# Designing a minibinder against an archaeal L-threonylcarbamoyladenylate synthase

The target is an archaeal L-threonylcarbamoyladenylate synthase, an enzyme that makes the precursor of a conserved tRNA modification. The site considered here brings together helices near the start of the chain with helices and loops from farther along, and it mixes nonpolar, polar and charged side chains.

The target sequence, which may cover only one domain, is: METVNKDEFLSKKHFMITKLRQAIYVYPTDTIYGIGCNAEEADQVSKIRELKQRADMPFSVIAPSKEWIKDNCEVDEKARGWIEKLPGPYTLILKLKNKGAVASTVNIGKSTLGVRIPDNWFSMMVAQAGVPVITTSANVAGRDFMTCPEDLDSDIKKGVDYLIDDGTINGKPSTLVFLDKESVDLKER

The starting binder, 65 residues long, is: MRIRNEDDQFDMLFYLYDRKQAIKAKYGPDGEEMKAQKAAVREVIAELEAAGMPKDQIDAVKVLL

All structures and binding changes described here are a computational model's predictions, not observations. Each candidate changes the working design, the best binder so far, and is compared with it. Residues belong to the binder unless identified as the target's. The starting binder has no reliably predicted position on the target.

## Candidate 1: Glu6Gln + Leu64Asn

If you make Glu6Gln + Leu64Asn in this binder, predicted binding to the target goes down. The changes remove a charge from helix 1 and make a nonpolar position in helix 3 polar. Neither binder settles into a dependable placement, so contacts cannot explain the decline. The starting sequence remains the working design.

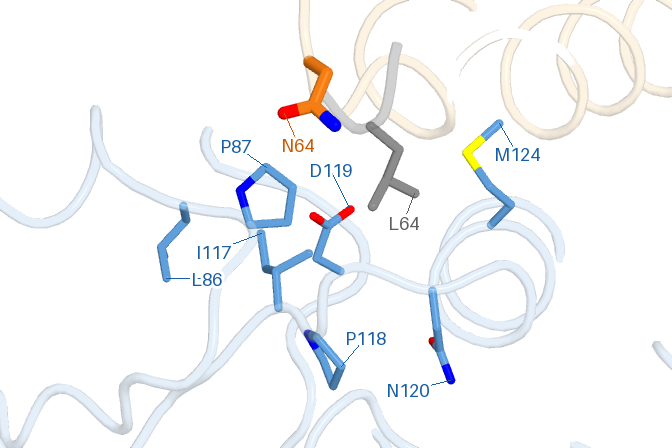
Leu64Asn with target Pro87, Ile117 and Met124, showing the old side chain in gray, the new one in orange and target residues in blue. Each close-up shows one of several predicted models, with close polar atoms joined by dashes; only those that persist from model to model count as bonds in the text.

## Candidate 2: Tyr17Pro

If the binder is edited by Tyr17Pro, it is expected to bind less strongly. Proline lacks the backbone NH needed for helical hydrogen bonding and may distort helix 1. With the complex uncertain both before and after, this is only an inference. Tyr17 stays.

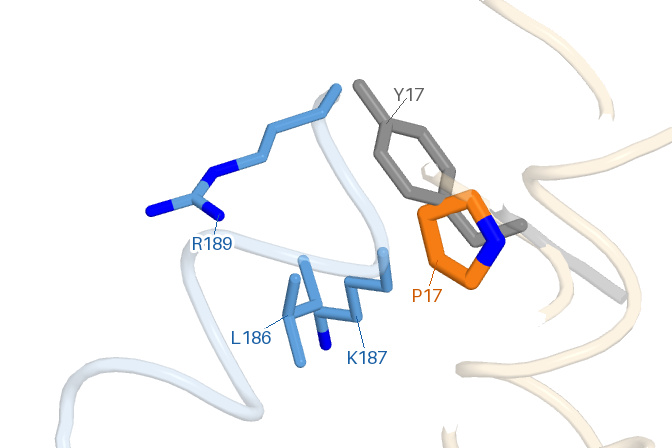
Tyr17Pro with target Leu186, Lys187 and Arg189, the old binder laid onto the new pose.

## Candidate 3: Tyr17Trp

Upon Tyr17Trp, the modelled complex forms far more readily. Where the tyrosine version had no settled placement, the tryptophan rests against target Asp119, Asn120, Trp121 and Met124. Its larger, fused ring probably covers enough of this loop and adjoining helix to anchor the binder. Because the change is made alone, the gain belongs to Trp17, which enters the working design.

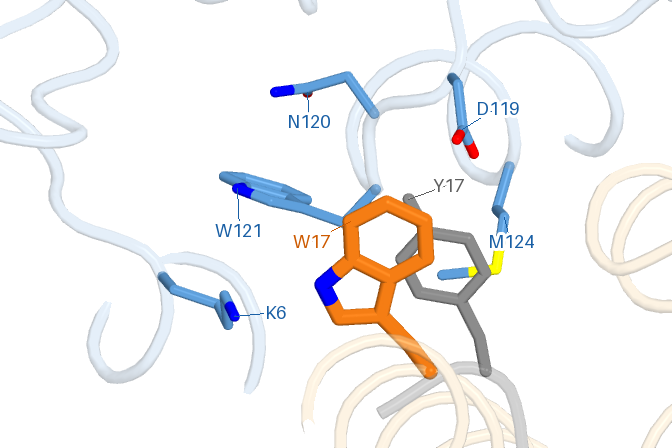
Tyr17Trp with target Asp119, Asn120, Trp121 and Met124.

## Candidate 4: Asp56Met + Ala60Leu

The Asp56Met + Ala60Leu variant is predicted to lose much of its affinity. In helix 3 of the working design, Asp56 lies against target Gln128, and Ala60 against target Met124 and Gln128. With the larger replacements, the binder can no longer be placed reliably. Crowding is plausible, although either change could be responsible. Neither is kept.

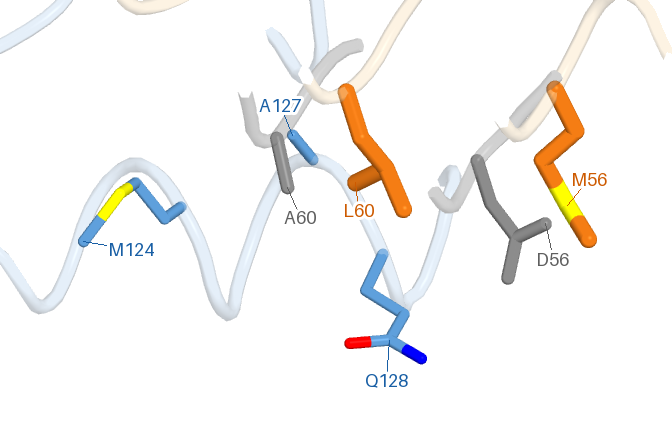
Asp56Met + Ala60Leu with target Met124, Ala127 and Gln128.

## Candidate 5: Leu13Phe + Phe14Glu

In comparison to the working design, the binder carrying Leu13Phe + Phe14Glu shows a large loss of predicted affinity. Phe13 keeps the leucine's contact with target Met124 and also reaches target Gln128. Glu14 still meets target Lys6 and Leu10, but gives up the ring's contacts with target Trp121 and Met125 and sits near the like charge of target Asp7.

Putting a carboxylate on this nonpolar patch is the likelier cost. Although Lys55 gains a salt bridge to target Glu67, Glu6 and Asp7 lose their links to target His14 and Lys13, respectively. Both changes are dropped.

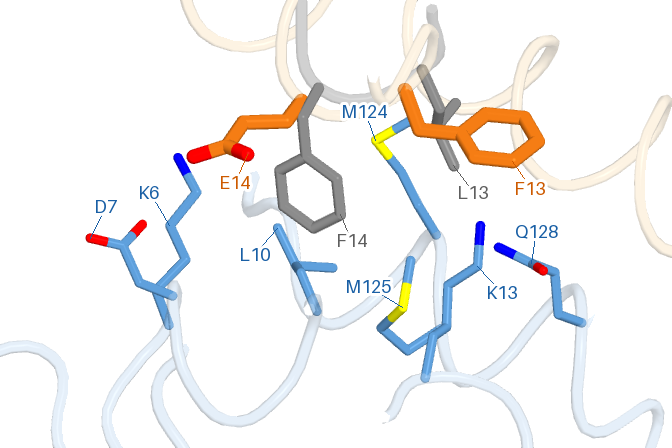
Leu13Phe + Phe14Glu with target Lys6, Asp7, Leu10, Met124 and Met125.

## Candidate 6: Leu13Ile + Ala60Leu

If you make Leu13Ile + Ala60Leu, predicted binding falls steeply. Both original residues touch target Met124, and the variant has no dependable placement. Isoleucine branches closer to the backbone and may fit differently, but the recurrence of Leu60 from candidate 4 points toward crowding at position 60. The working design is unchanged.

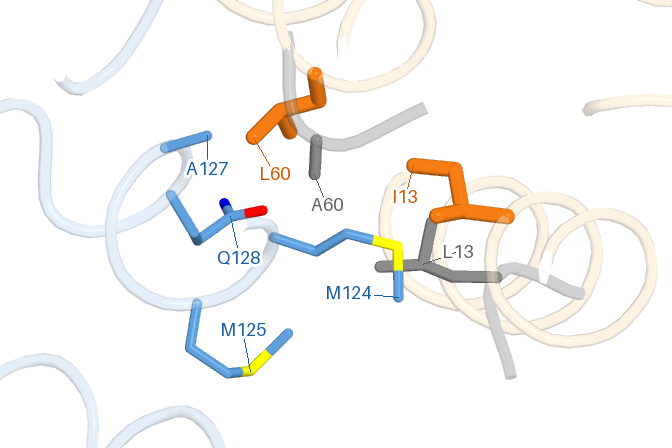
Leu13Ile + Ala60Leu with target Met124, Met125, Ala127 and Gln128.

## Candidate 7: Asp56Tyr + Gln57Tyr + Val63Thr

Edited by Asp56Tyr + Gln57Tyr + Val63Thr, the binder is expected to bind less strongly. Tyr56 only grazes target Ala127 and Gln128, whereas the aspartate sat firmly against the latter. Position 57 remains marginal. The more polar Thr63 leaves the valine's partners, target Ser123 and Met124, for target Pro87 and Ile117.

Salt bridges shift too: those from Asp18 to target Lys6 and Lys20 to target Asp119 disappear, while Asp11 and Lys55 form new ones. The binder seems to sit differently, and no single change can be blamed. None is kept.

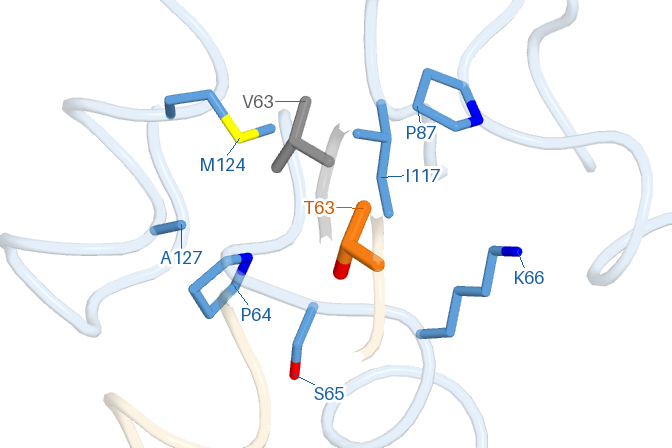
Val63Thr with target Pro87, Ile117 and Met124.

## Candidate 8: Phe10Trp + Gln57Ser

Upon Phe10Trp + Gln57Ser, the complex is predicted to form more readily. Trp10 preserves the phenylalanine's contacts with target Leu10, Lys13, Met125 and Gln128 and extends to target Ile17. Ser57, like the glutamine, only brushes target Gln128, while Glu6 loses its hydrogen bond to target His14. Wider nonpolar coverage by Trp10 is the likely benefit, though the changes are not tested separately. Both join the working design.

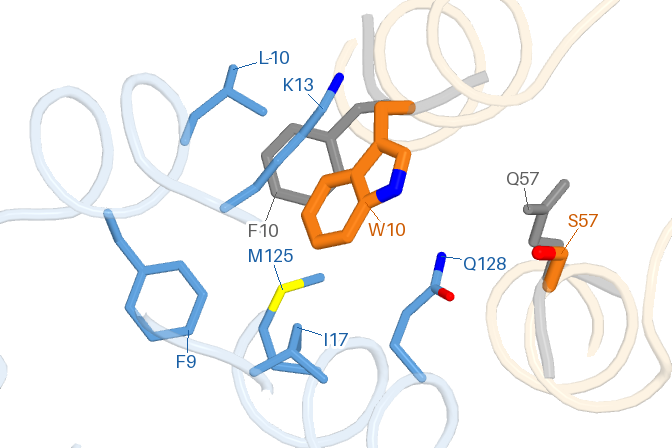
Phe10Trp + Gln57Ser with target Leu10, Lys13, Ile17, Met125 and Gln128.

## Candidate 9: Trp10Lys + Trp17Phe + Ser57Gln

The Trp10Lys + Trp17Phe + Ser57Gln variant is expected to suffer a large loss of affinity. No reliable complex remains. Lys10 brings a positive charge to a largely nonpolar patch beside target Lys13, and Phe17 offers a smaller ring to the surface around target Trp121. Gln57 was present in an earlier, well-placed binder, so losing the tryptophans probably matters more. All three changes are discarded.

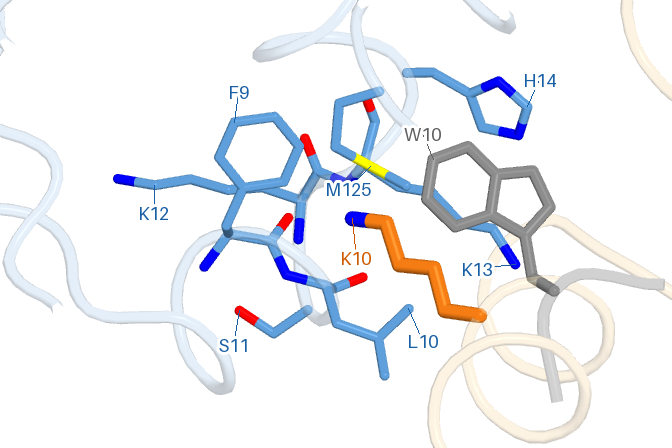
Trp10Lys with target Leu10, Lys13 and Met125, the variant laid onto the earlier design's pose.

## Candidate 10: Glu6Arg + Ala60Phe

Compared with the working design, the binder carrying Glu6Arg + Ala60Phe shows a severe loss of computed affinity. Its placement becomes uncertain. Arg6 reverses the charge of a residue that lay against target His14, while Phe60 needs far more room than the methyl group that fitted against target Met124 and Gln128. Either could contribute, and neither is retained.

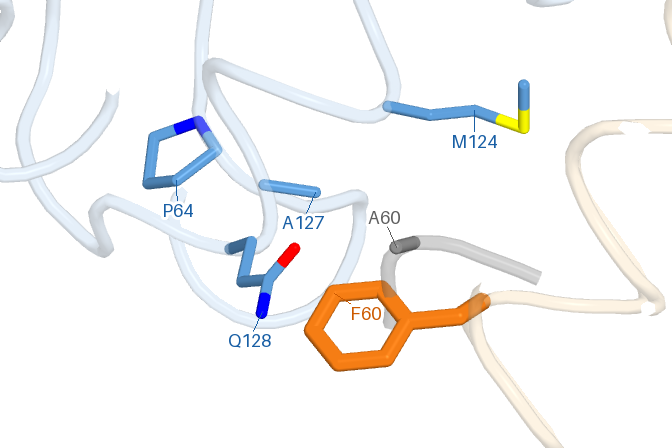
Ala60Phe with target Pro64, Met124, Ala127 and Gln128.

## Candidate 11: Asp7Trp + Lys62His + Leu65Trp

If you make Asp7Trp + Lys62His + Leu65Trp, predicted binding drops sharply. Position 7 loses its salt bridge to target Lys13, and the terminal residue loses its light contact with target Leu86 and Pro87. None of the new side chains finds a lasting partner.

Elsewhere, Leu64 reaches target Pro87, but Trp17 separates from target Met124, Gln9 from target Gln128, and Asp59 from target Ser65. The added rings appear to disturb the interface without contributing to it, and the working design stays as it is.

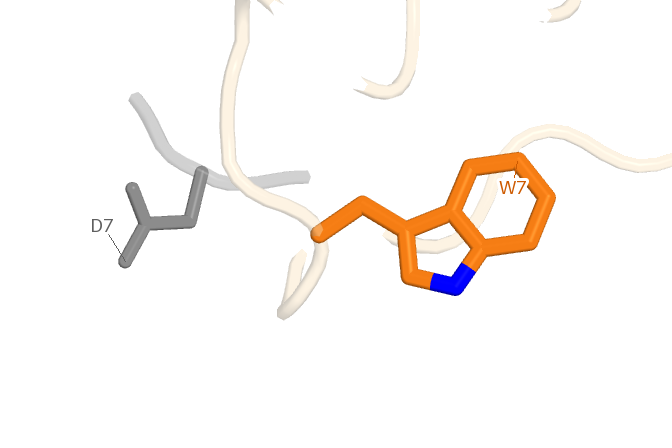
Asp7Trp, the old binder laid onto the new pose, with no target residue close enough to draw.

## Candidate 12: Gln9Tyr + Ala51Asn + Asp56Asn

If edited by Gln9Tyr + Ala51Asn + Asp56Asn, the binder is predicted to bind more strongly. Tyr9 maintains the glutamine's hydrogen bond to target Gln128. Asn56 keeps the aspartate's contact with that residue and adds a hydrogen bond to its backbone; an amide can donate to a carbonyl, which a carboxylate cannot. Position 51, in helix 2, makes no lasting contact in either form.

Glu6 regains its hydrogen bond to target His14, while Asp7 loses its salt bridge to target Lys13. The new backbone bond is a plausible source of the gain, but is not isolated. All three changes are carried forward.

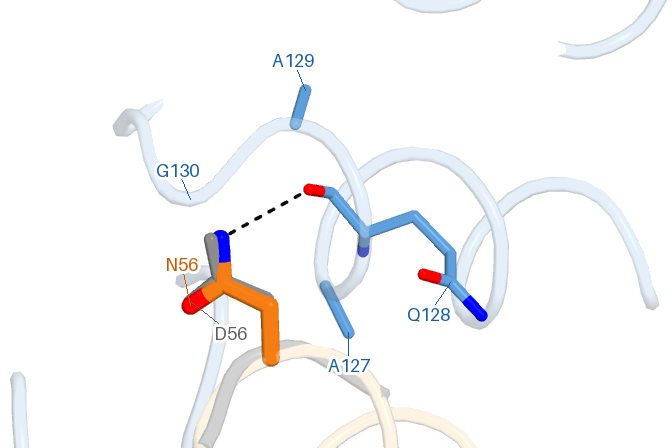
Asp56Asn with target Ala127, Gln128, Ala129 and Gly130.

## Candidate 13: Tyr9Phe + Ser57Gly + Ala60Val

Upon Tyr9Phe + Ser57Gly + Ala60Val, the modelled complex forms far less readily. Lacking the hydroxyl, Phe9 loses the hydrogen bond to target Gln128. Gly57 also leaves that residue and may loosen helix 3. Val60 keeps the alanine's contacts and adds target Ala127, yet Asn56 detaches from target Gln128 and Trp10 from target Ile17. Even this modest enlargement may wedge the surfaces apart, though the causes cannot be separated. The changes are dropped.

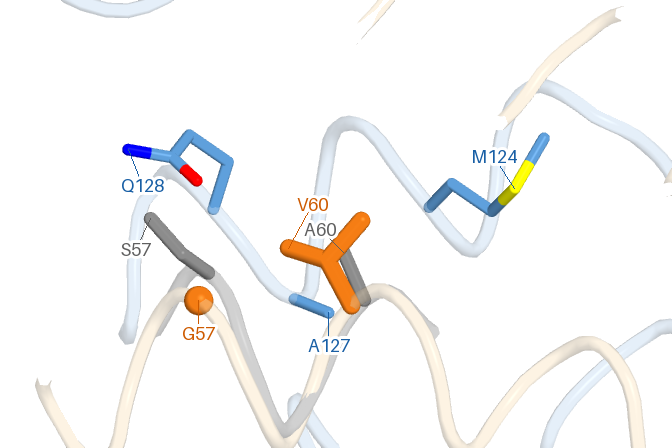
Ser57Gly + Ala60Val with target Met124, Ala127 and Gln128.

## Candidate 14: Leu65Met

The Leu65Met variant is expected to keep about the affinity of the working design. Both side chains only skim target Pro87 from the binder's terminal loop, so exchanging one medium-sized nonpolar group for another probably alters little. Leu65 stays.

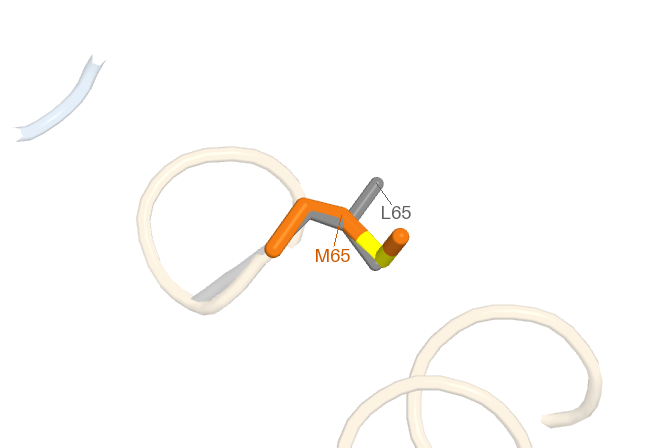
Leu65Met, with no target residue close enough to draw.

## Candidate 15: Tyr9Glu + Phe14Met

In comparison to the working design, the binder carrying Tyr9Glu + Phe14Met shows a loss of predicted affinity. Glu9 gives up the hydrogen bond to target Gln128. Met14 still touches target Lys6, Leu10 and Met124, but no longer Trp121 or Met125, suggesting that a flexible chain covers this patch less well than a ring. The salt bridge from Asp7 to target Lys13 returns without making up the difference. Neither change is kept.

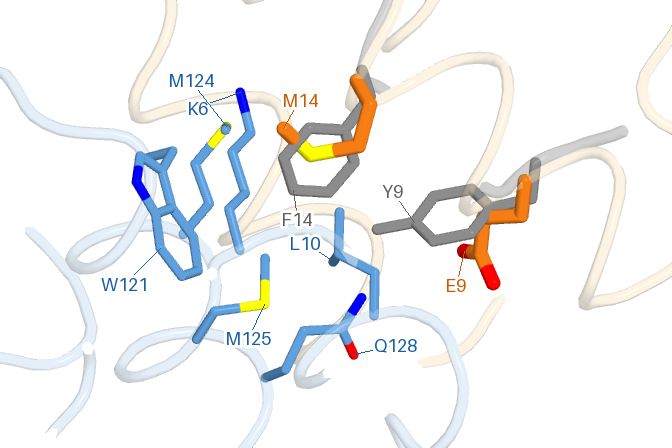
Tyr9Glu + Phe14Met with target Leu10, Trp121, Met124, Met125 and Gln128.

## Candidate 16: Phe14Leu + Trp17His + Ala60Phe

If you make Phe14Leu + Trp17His + Ala60Phe, computed binding falls a long way. The binder again lacks a dependable placement. Both residues that lay against target Trp121 shrink, while position 60 grows, and all three originally touched target Met124. Lost coverage and crowding could both be involved. The working design is unchanged.

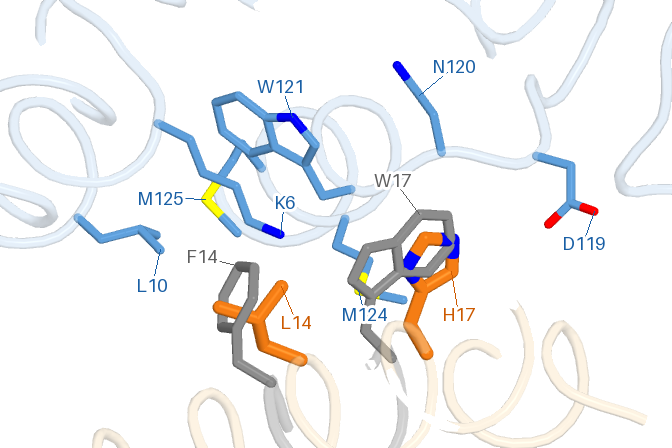
Phe14Leu + Trp17His with target Leu10, Asp119, Trp121, Met124 and Met125.

## Candidate 17: Trp10Glu

If the binder is edited by Trp10Glu, it is expected to bind less strongly. Glu10 forms a salt bridge with target Lys13 but abandons target Leu10, Ile17, Met125 and Gln128. Tyr9 also loses its hydrogen bond to target Gln128. This single change suggests that a charge pair is worth less here than broad nonpolar contact. Trp10 stays.

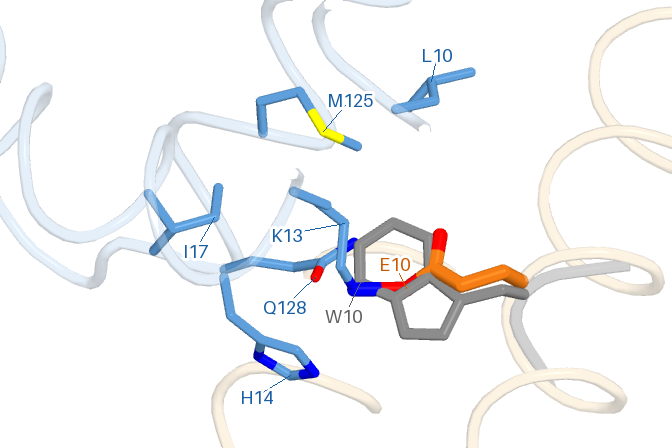
Trp10Glu with target Leu10, Lys13, Ile17, Met125 and Gln128.

## Candidate 18: Ala60Trp

Upon Ala60Trp, the complex is predicted to form much less readily. The close contact with target Met124 and Gln128 gives way to an uncertain placement. Here position 60 changes alone, supporting the inference from the leucine, phenylalanine and valine combinations that it has little spare room. Ala60 stays.

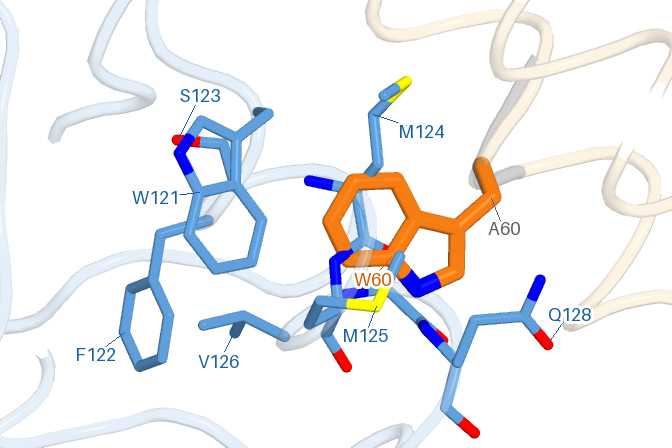
Ala60Trp with target Met124, Ala127 and Gln128, the variant laid onto the earlier design's pose.

## The final design

The best design overall is candidate 12, which carries Gln9Tyr + Phe10Trp + Tyr17Trp + Ala51Asn + Asp56Asn + Gln57Ser. It has a confidently modelled interface and is predicted to bind far better than the starting binder.

Its sequence is: MRIRNEDDYWDMLFYLWDRKQAIKAKYGPDGEEMKAQKAAVREVIAELEANGMPKNSIDAVKVLL

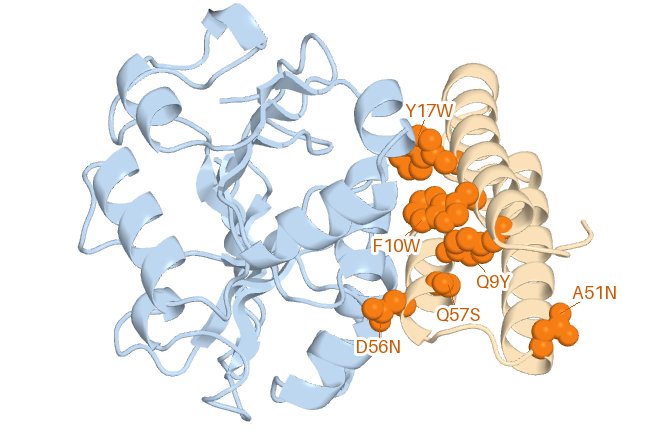
The whole final complex, with the target in pale blue, the binder in pale orange and side chains that differ from the start as orange spheres.

## What this target wants from a binder

The predictions favor an aromatic face on helix 1: Trp10 against target Leu10, Ile17 and Met125, Phe14 against target Trp121 and Met125, and Trp17 against target Asp119 through Trp121 and Met124. Trp17 is the change most clearly tied to a gain. Leu13, Val63 and Leu64 complete the nonpolar surround of target Met124, and helix 3 fares best with a small alanine at position 60.

At the rim, the favored design has hydrogen-bonding side chains, with Tyr9 and Asn56 meeting target Gln128 and Glu6 meeting target His14. Its salt bridges, not tested individually, join Asp18 to target Lys6, Lys20 and Lys24 to target Asp119, and Lys62 to target Glu67.

The predictions argue against charges at positions 10 and 14, smaller side chains at 14 and 17, and added bulk at 60. Large rings appear to help where they have a broad target surface to cover, and offer little where they find no partner or no room.